Target: ribosomal RNA large subunit methyltransferase H, from Pseudomonadota.

Target sequence: MRARLVAVGKAPAWVDEGFSEYASRLPRDCSMELKVVAPRRNQSDEQRLLAEVRRDETAIVFDARGKSLTSAELAEALADWRMAGRNLALLVGGAEGFGAEAWRRAHQVISLSRLTFPHQLTRVIVAEQFYRAWTILAGHPYHRASRAGGHADGR

Starting minibinder: GKKELAILKQHRTNVAESFATPAKQSKDPEKVKRIFAQIAKVFDPAIAALEVEVKKEEAALGIPN

The two are predicted to dock like this:
Amino acid sequence: MRARLVAVGKAPAWVDEGFSEYASRLPRDCSMELKVVAPRRNQSDEQRLLAEVRRDETAIVFDARGKSLTSAELAEALADWRMAGRNLALLVGGAEGFGAEAWRRAHQVISLSRLTFPHQLTRVIVAEQFYRAWTILAGHPYHRASRAGGHADGR
Amino acid sequence: GKKELAILKQHRTNVAESFATPAKQSKDPEKVKRIFAQIAKVFDPAIAALEVEVKKEEAALGIPN
Repeated sequence: MRARLVAVGKAPAWVDEGFSEYASRLPRDCSMELKVVAPRRNQSDEQRLLAEVRRDETAIVFDARGKSLTSAELAEALADWRMAGRNLALLVGGAEGFGAEAWRRAHQVISLSRLTFPHQLTRVIVAEQFYRAWTILAGHPYHRASRAGGHADGR
Repeated sequence: GKKELAILKQHRTNVAESFATPAKQSKDPEKVKRIFAQIAKVFDPAIAALEVEVKKEEAALGIPN
């Protein structure tokens, strides 16, 4: 399975480098890539993002109004997506968020929290959460409470 | 609110741990440190702003912090 995180607009290099640190840790059979698209004057960011979803991809939308998942619940979702045998498009919106079309097109709408993040961080936070979910499925030490004092969700 | 503040702090902690852990061997550990320093420069003002907002909410409700 391949996941593409699709975002609109150029970000500072540290954002995409931060994403790459998580992507480099993932196996080929559960890979993650970044697709950055340029904004267009005659399209909303939502329209730009939705246009990038491939026919073989399941669309997952990240929006503050979505369902809040624990790391364990996100790992269960990742396991289900992998069993479905489809690739993923992980859609990350700008400051304005997503409207009805994205919500209708999405297989799931997920909230990282109910707050508005500085949206520069969203790519990094989504990447970390995707990696954490995979480590839970793989039994990898990263997710465990040996990270001292139960920092992980669902503990 | 205070719950949202805790969630943002947890995301910062998660990212900090992943950049500090030896689970990923980097050819350039100083580059990894510089990347996290840039990430923290965005997290930390956002957390500080939310802390101010939480204090205002608590003062309005008469809750000492």

All structures and binding effects described here are computed estimates, which only experiments could confirm.

## Mutant 1: N14H/E17R

What does N14H/E17R do in the binder's first helix?

Result: The modelled interaction gets much weaker, and the starting design remains the running best. Binder Asn14 originally lies against target Glu128 and hydrogen-bonds to Arg132, which binder Glu17 just grazes. The mutant cannot be placed reliably, so its contacts are unknown. Histidine may fit poorly, or the new arginine may repel the target's Arg132 and Arg147.

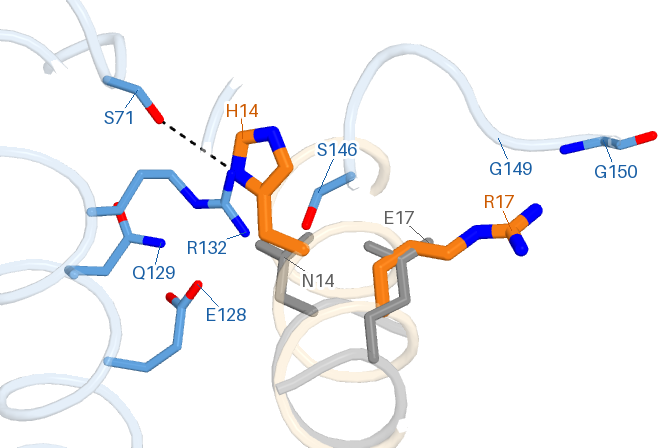
N14H/E17R near target Glu128, Gln129 and Arg132, with old side chains gray, new ones orange and target residues blue. Here and below, any dashes link polar atoms that lie close in one sampled model; a bond that most other predictions lack is treated as absent in the text.

## Mutant 2: L8F/H11I

How does the binder respond to L8F/H11I?

Result: Its modelled interaction weakens, and neither mutation is kept. Binder Leu8 normally rests on target Leu115 and Phe117, while binder His11 hydrogen-bonds to the backbone of target Leu112. Isoleucine's side chain cannot make that bond, a plausible cost, although no trustworthy pose emerges to check this.

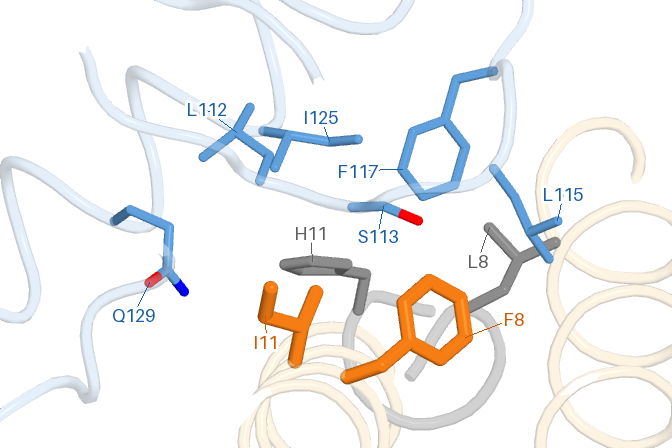
L8F/H11I with target Leu112, Leu115, Phe117 and Ile125.

## Mutant 3: E4I/E17L

What happens when E4I/E17L replaces two binder glutamates with hydrophobic residues?

Result: A much weaker modelled interaction rules out the pair. Beforehand, binder Glu4 meets target Leu115, and binder Glu17 brushes target Arg132 and Arg147. Removing negative charge near these arginines could hurt, but the mutant's placement is too uncertain to tell.

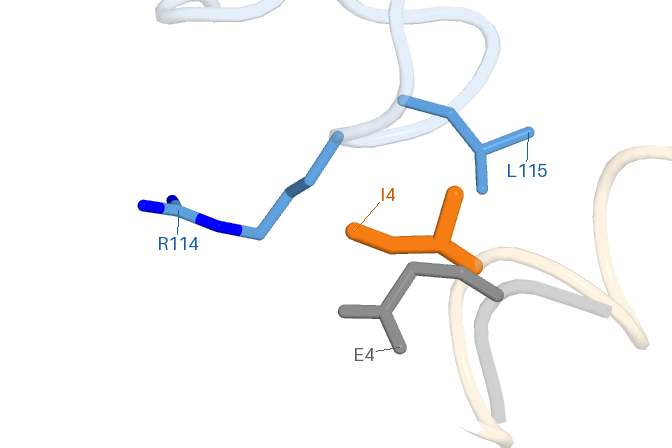
E4I beside target Arg114 and Leu115, with the mutant overlaid on the earlier design's pose.

## Mutant 4: I7S/K31Q

What comes of I7S/K31Q, one mutation in each binder helix?

Result: The modelled interaction becomes far weaker, so the starting design stays. Binder Ile7 only skims target Leu112 and Ser113, and binder Lys31 hardly reaches target Glu17. Such light contacts do not explain the loss, and the mutant has no dependable pose.

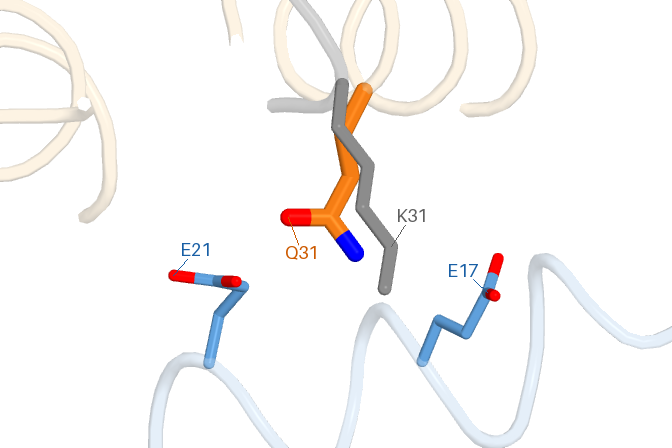
K31Q near target Glu17 and Glu21, with the mutant superimposed on the earlier design's pose.

## Mutant 5: E4M/F19E

How does E4M/F19E fare, removing one binder glutamate and adding another?

Result: It greatly weakens the modelled interaction and is dropped. In the running best, binder Glu4 touches target Leu115, and binder Phe19 lies against target Glu21 and Tyr22. The new arrangement is uncertain, but replacing an aromatic ring with a carboxylate beside Glu21 could trade packing for repulsion.

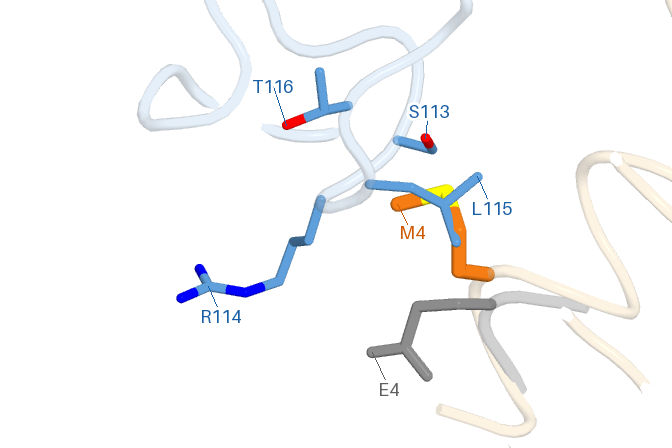
E4M near target Arg114 and Leu115, with the mutant laid over the earlier design's pose.

## Mutant 6: N14H/E17H

What if N14H/E17H puts histidine at both binder positions?

Result: The modelled interaction is much weaker, and the running best is unchanged. As in mutant 1, no reliable pose emerges. The loss recurs without an added arginine, which casts suspicion on disturbing binder Asn14's bond to target Arg132. However, both mutants also remove binder Glu17.

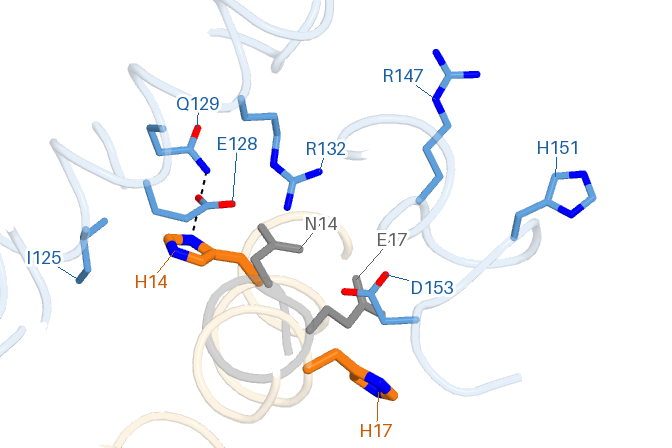
N14H/E17H with target Glu128, Arg132 and Arg147.

## Mutant 7: V15L/S18T

What does V15L/S18T do by adding a carbon to each of two binder side chains?

Result: The modelled interaction gets much stronger, and this mutant becomes the running best. Binder Leu15 keeps valine's contact with target Glu128 and also reaches Tyr22. Binder Thr18 preserves serine's hydrogen bond to that tyrosine, though contacts with target Arg25 and Tyr142 lapse. Elsewhere, binder Phe19 gains target Gly18, and contacts along the second helix rearrange. Fuller packing around target Tyr22 is a likely benefit, but neither mutation can be credited alone.

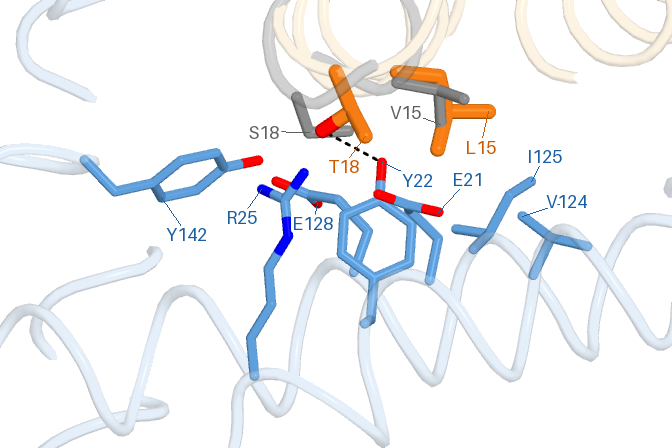
V15L/S18T with target Tyr22, Arg25 and Glu128.

## Mutant 8: N14H/F19I

With V15L/S18T in place, what is the effect of N14H/F19I?

Result: The pair is rejected, as the modelled interaction weakens sharply. Binder His14 hydrogen-bonds to target Ser71, Gln129 and Arg132, but gives up asparagine's packing against Glu128. Binder Ile19 loses the ring's contacts with target Gly18, Glu21 and Tyr22, and the binder shifts. The extra hydrogen bonds apparently cannot offset the lost packing.

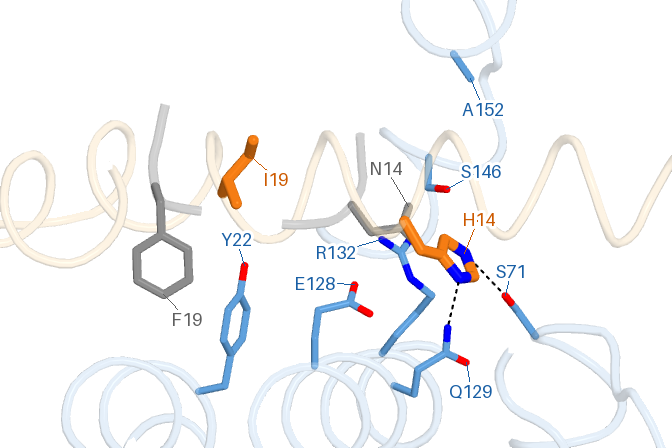
N14H/F19I with target Tyr22, Ser71, Gln129 and Arg132.

## Mutant 9: L8T/F19A

What follows when L8T/F19A shrinks two binder side chains?

Result: The modelled interaction is far weaker, leaving mutant 7 as the running best. Binder Leu8 rests on target Phe117, whereas Thr8 merely grazes Leu115. Binder Ala19 has no lasting contact where phenylalanine covers target Gly18, Glu21 and Tyr22. The binder moves and finds new polar contacts, including a salt bridge from its Glu4 to target Arg114, but hydrophobic coverage seems to matter more.

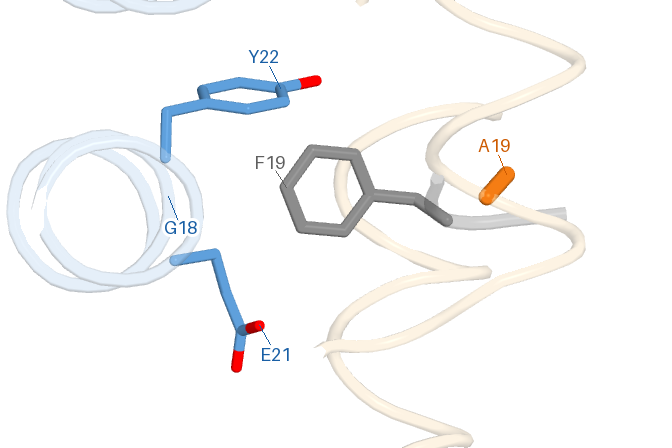
F19A facing target Gly18, Glu21 and Tyr22.

## Mutant 10: H11L/Q38K

How does H11L/Q38K compare with the running best?

Result: It gives a much weaker modelled interaction and is set aside. Binder His11 bonds to the backbone of target Leu112 and also contacts Phe117, Ile125 and Gln129; leucine retains only Ile125. Binder position 38 touches target Trp14 as either glutamine or lysine. Losing histidine is therefore the likelier cause, although the added charge could contribute.

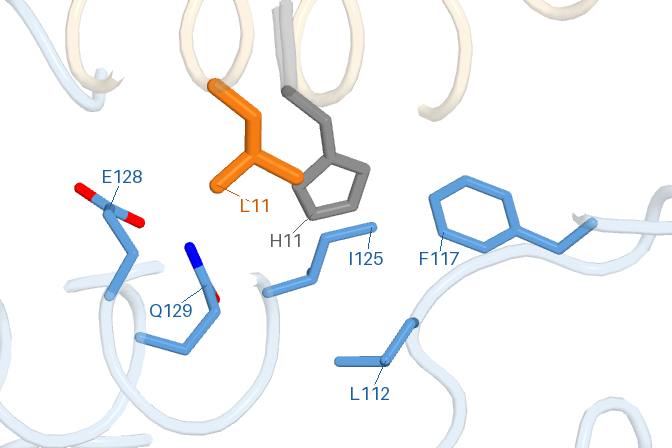
H11L among target Leu112, Phe117, Ile125 and Gln129.

## Mutant 11: P22F

What does the single mutation P22F do in the binder's first helix?

Result: The modelled interaction strengthens, and P22F joins V15L/S18T in the running best. Binder Pro22 makes no consistent contact, while Phe22 reaches target Glu21, Tyr22, Arg25 and Tyr131. The pose adjusts, returning binder Ile39 and Val42 to target Trp14 as binder Ile35 leaves it. The ring probably suits the tyrosines and the nonpolar stems of the charged residues, and removing proline may also relax the helix.

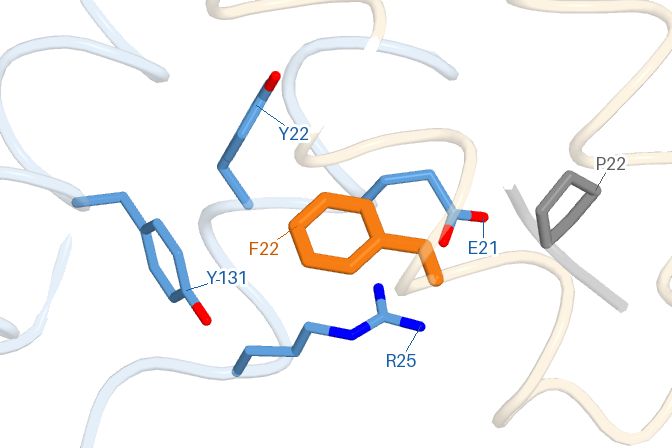
P22F with target Glu21, Tyr22, Arg25 and Tyr131, the old binder overlaid on the new pose.

## Mutant 12: E17F

What does another ring, introduced by E17F, do to this running best?

Result: The modelled interaction is essentially unchanged, so glutamate stays. Binder Glu17 only brushes target Arg132, whereas Phe17 settles against target Tyr142 and Ala145. These lie outside the main site, where added contact may be worth little.

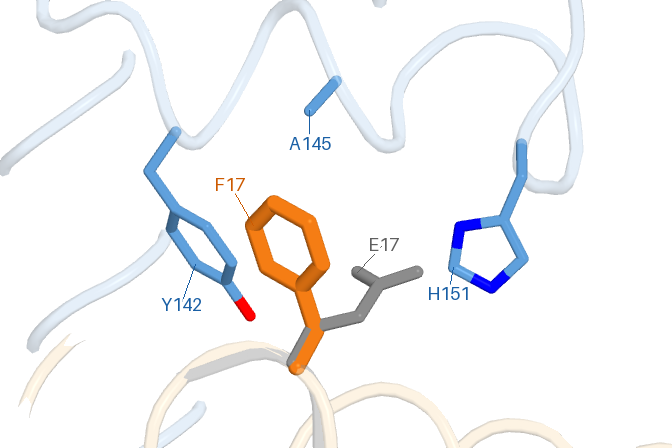
E17F near target Tyr142, Ala145 and His151, with the old binder superimposed on the new pose.

## Mutant 13: I35L

Does moving a side-chain branch with I35L matter in the binder's second helix?

Result: The modelled interaction holds about level, and Ile35 is retained. Isoleucine touches target Glu17; leucine adds Trp14, Gly18 and Glu21. Meanwhile binder Phe19 loses target Gly18, so the mutation may mostly redistribute packing between neighbours.

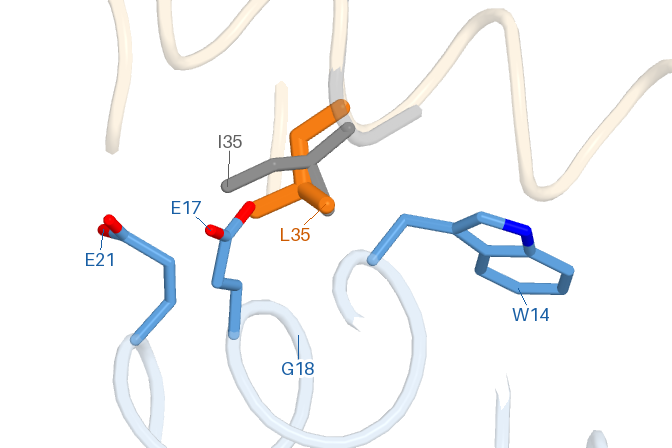
I35L beside target Trp14, Glu17, Gly18 and Glu21.

## Mutant 14: G1W

What happens when G1W places tryptophan at the binder's N-terminus?

Result: The modelled interaction gets much weaker, and glycine stays. Binder Trp1 lies against target Leu115, which Gly1 scarcely reaches, and binder Glu4 gains hydrogen bonds to target Ser113 and the backbone of Arg114. These added contacts do not explain the outcome.

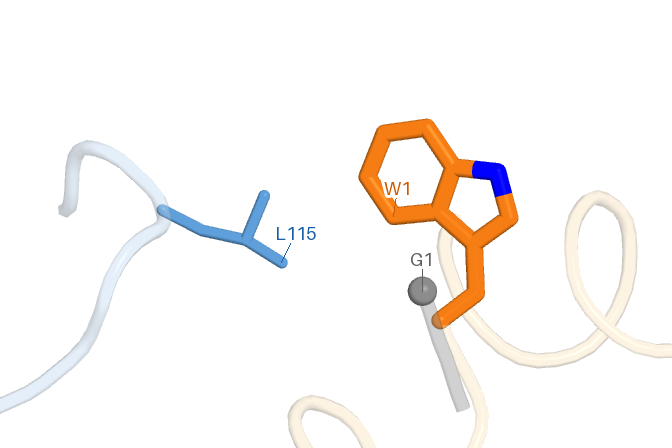
G1W next to target Leu115.

## Mutant 15: T18D

How does the binder take a negative charge from T18D?

Result: Little changes in the strength of the modelled interaction, and Thr18 remains. Binder Asp18 keeps the hydrogen bond to target Tyr22 and forms a salt bridge with Arg132, but loses Tyr131 and sits near the negative Glu128. Binder Asn14 switches its hydrogen bond from target Arg132 to Glu128. The gains and costs plausibly cancel.

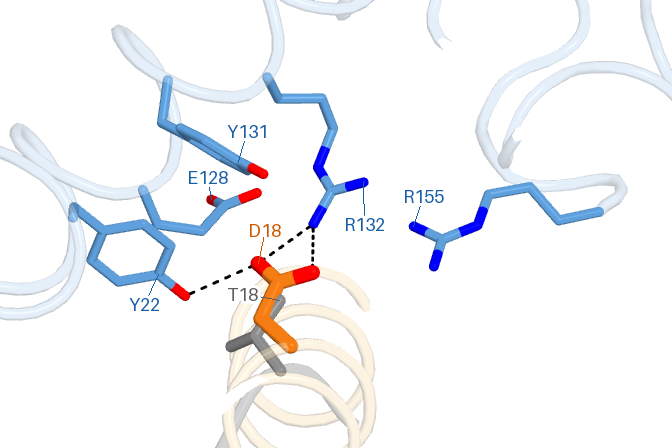
T18D among target Tyr22, Glu128, Tyr131 and Arg132.

## Mutant 16: I7T

What if I7T makes this binder position smaller and more polar?

Result: The modelled interaction stays about the same, and the mutation is not adopted. Both side chains rest against target Ser113, suggesting that threonine's similar branched shape is enough here.

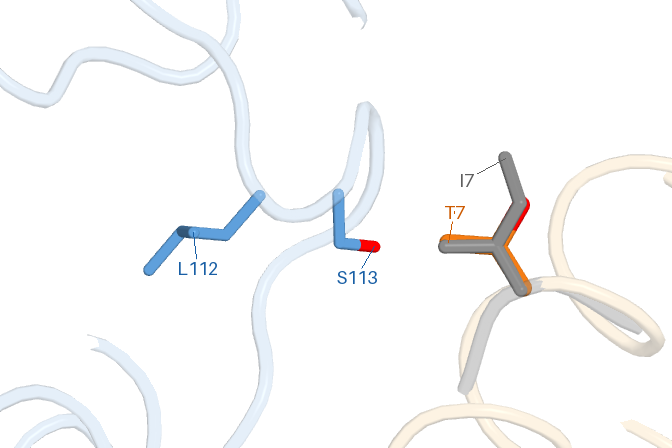
I7T beside target Leu112 and Ser113.

## Mutant 17: F22Y/V42I

What comes of enlarging two binder side chains with F22Y/V42I?

Result: The modelled interaction gets weaker, so both mutations are discarded. The binder's new tyrosine keeps phenylalanine's contacts with target Glu21, Tyr22 and Arg25 but loses Tyr131. Binder Ile42, like valine, meets target Trp14, Pro118 and Leu121, while binder Ala46 loses Pro118. Either the hydroxyl or the extra bulk at position 42 could disturb a close fit.

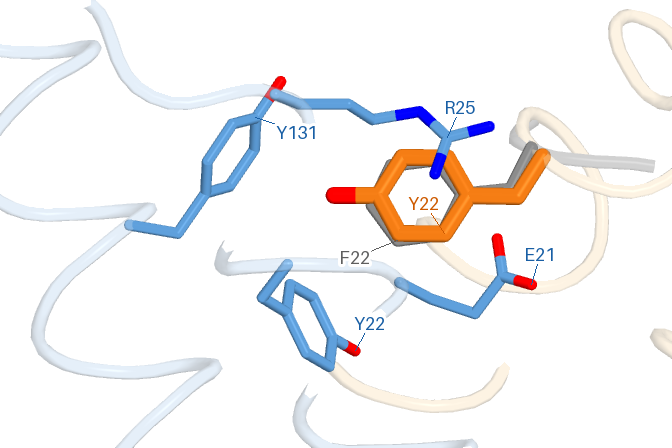
F22Y with target Glu21, Tyr22, Arg25 and Tyr131.

## The final design

The best design overall is mutant 11, carrying V15L/S18T/P22F, with a modelled interaction much stronger than the starting design's.

Final sequence: GKKELAILKQHRTNLAETFATFAKQSKDPEKVKRIFAQIAKVFDPAIAALEVEVKKEEAALGIPN

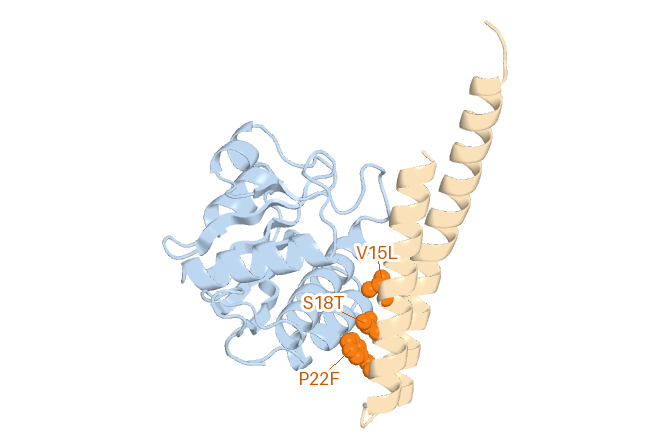
The whole final complex, with the target pale blue, the binder pale orange and the side chains changed by V15L/S18T/P22F as orange spheres.

## What this target wants

The predictions favor nonpolar packing around target Tyr22, supplied by binder Leu15, Phe19 and Phe22, with a small hydrogen-bonding residue at position 18. Threonine and aspartate perform similarly there. Only Phe22 shows a benefit in isolation; Leu15 and Thr18 help as a pair.

Along the same helix, they favor keeping binder His11 for its bond to the backbone of target Leu112, Asn14 beside target Glu128 and Arg132, and hydrophobic Leu8 against target Phe117. These preferences, like that for Phe19, are inferred from double mutants. In the second helix, binder Ile39, Val42 and Phe43 cover a hydrophobic patch formed by target Trp14, Pro118, Leu121 and Ile125, though alternatives there are largely untested.

The predictions argue against tryptophan at the binder's N-terminus, the F22Y/V42I pair, and combinations that remove the ring at position 19 or replace His11 or Asn14. Extra contacts from binder Phe17 or Leu35 bring no clear predicted gain, so the favored approach is to fill the space around target Tyr22 while preserving the polar contacts of binder His11 and Asn14.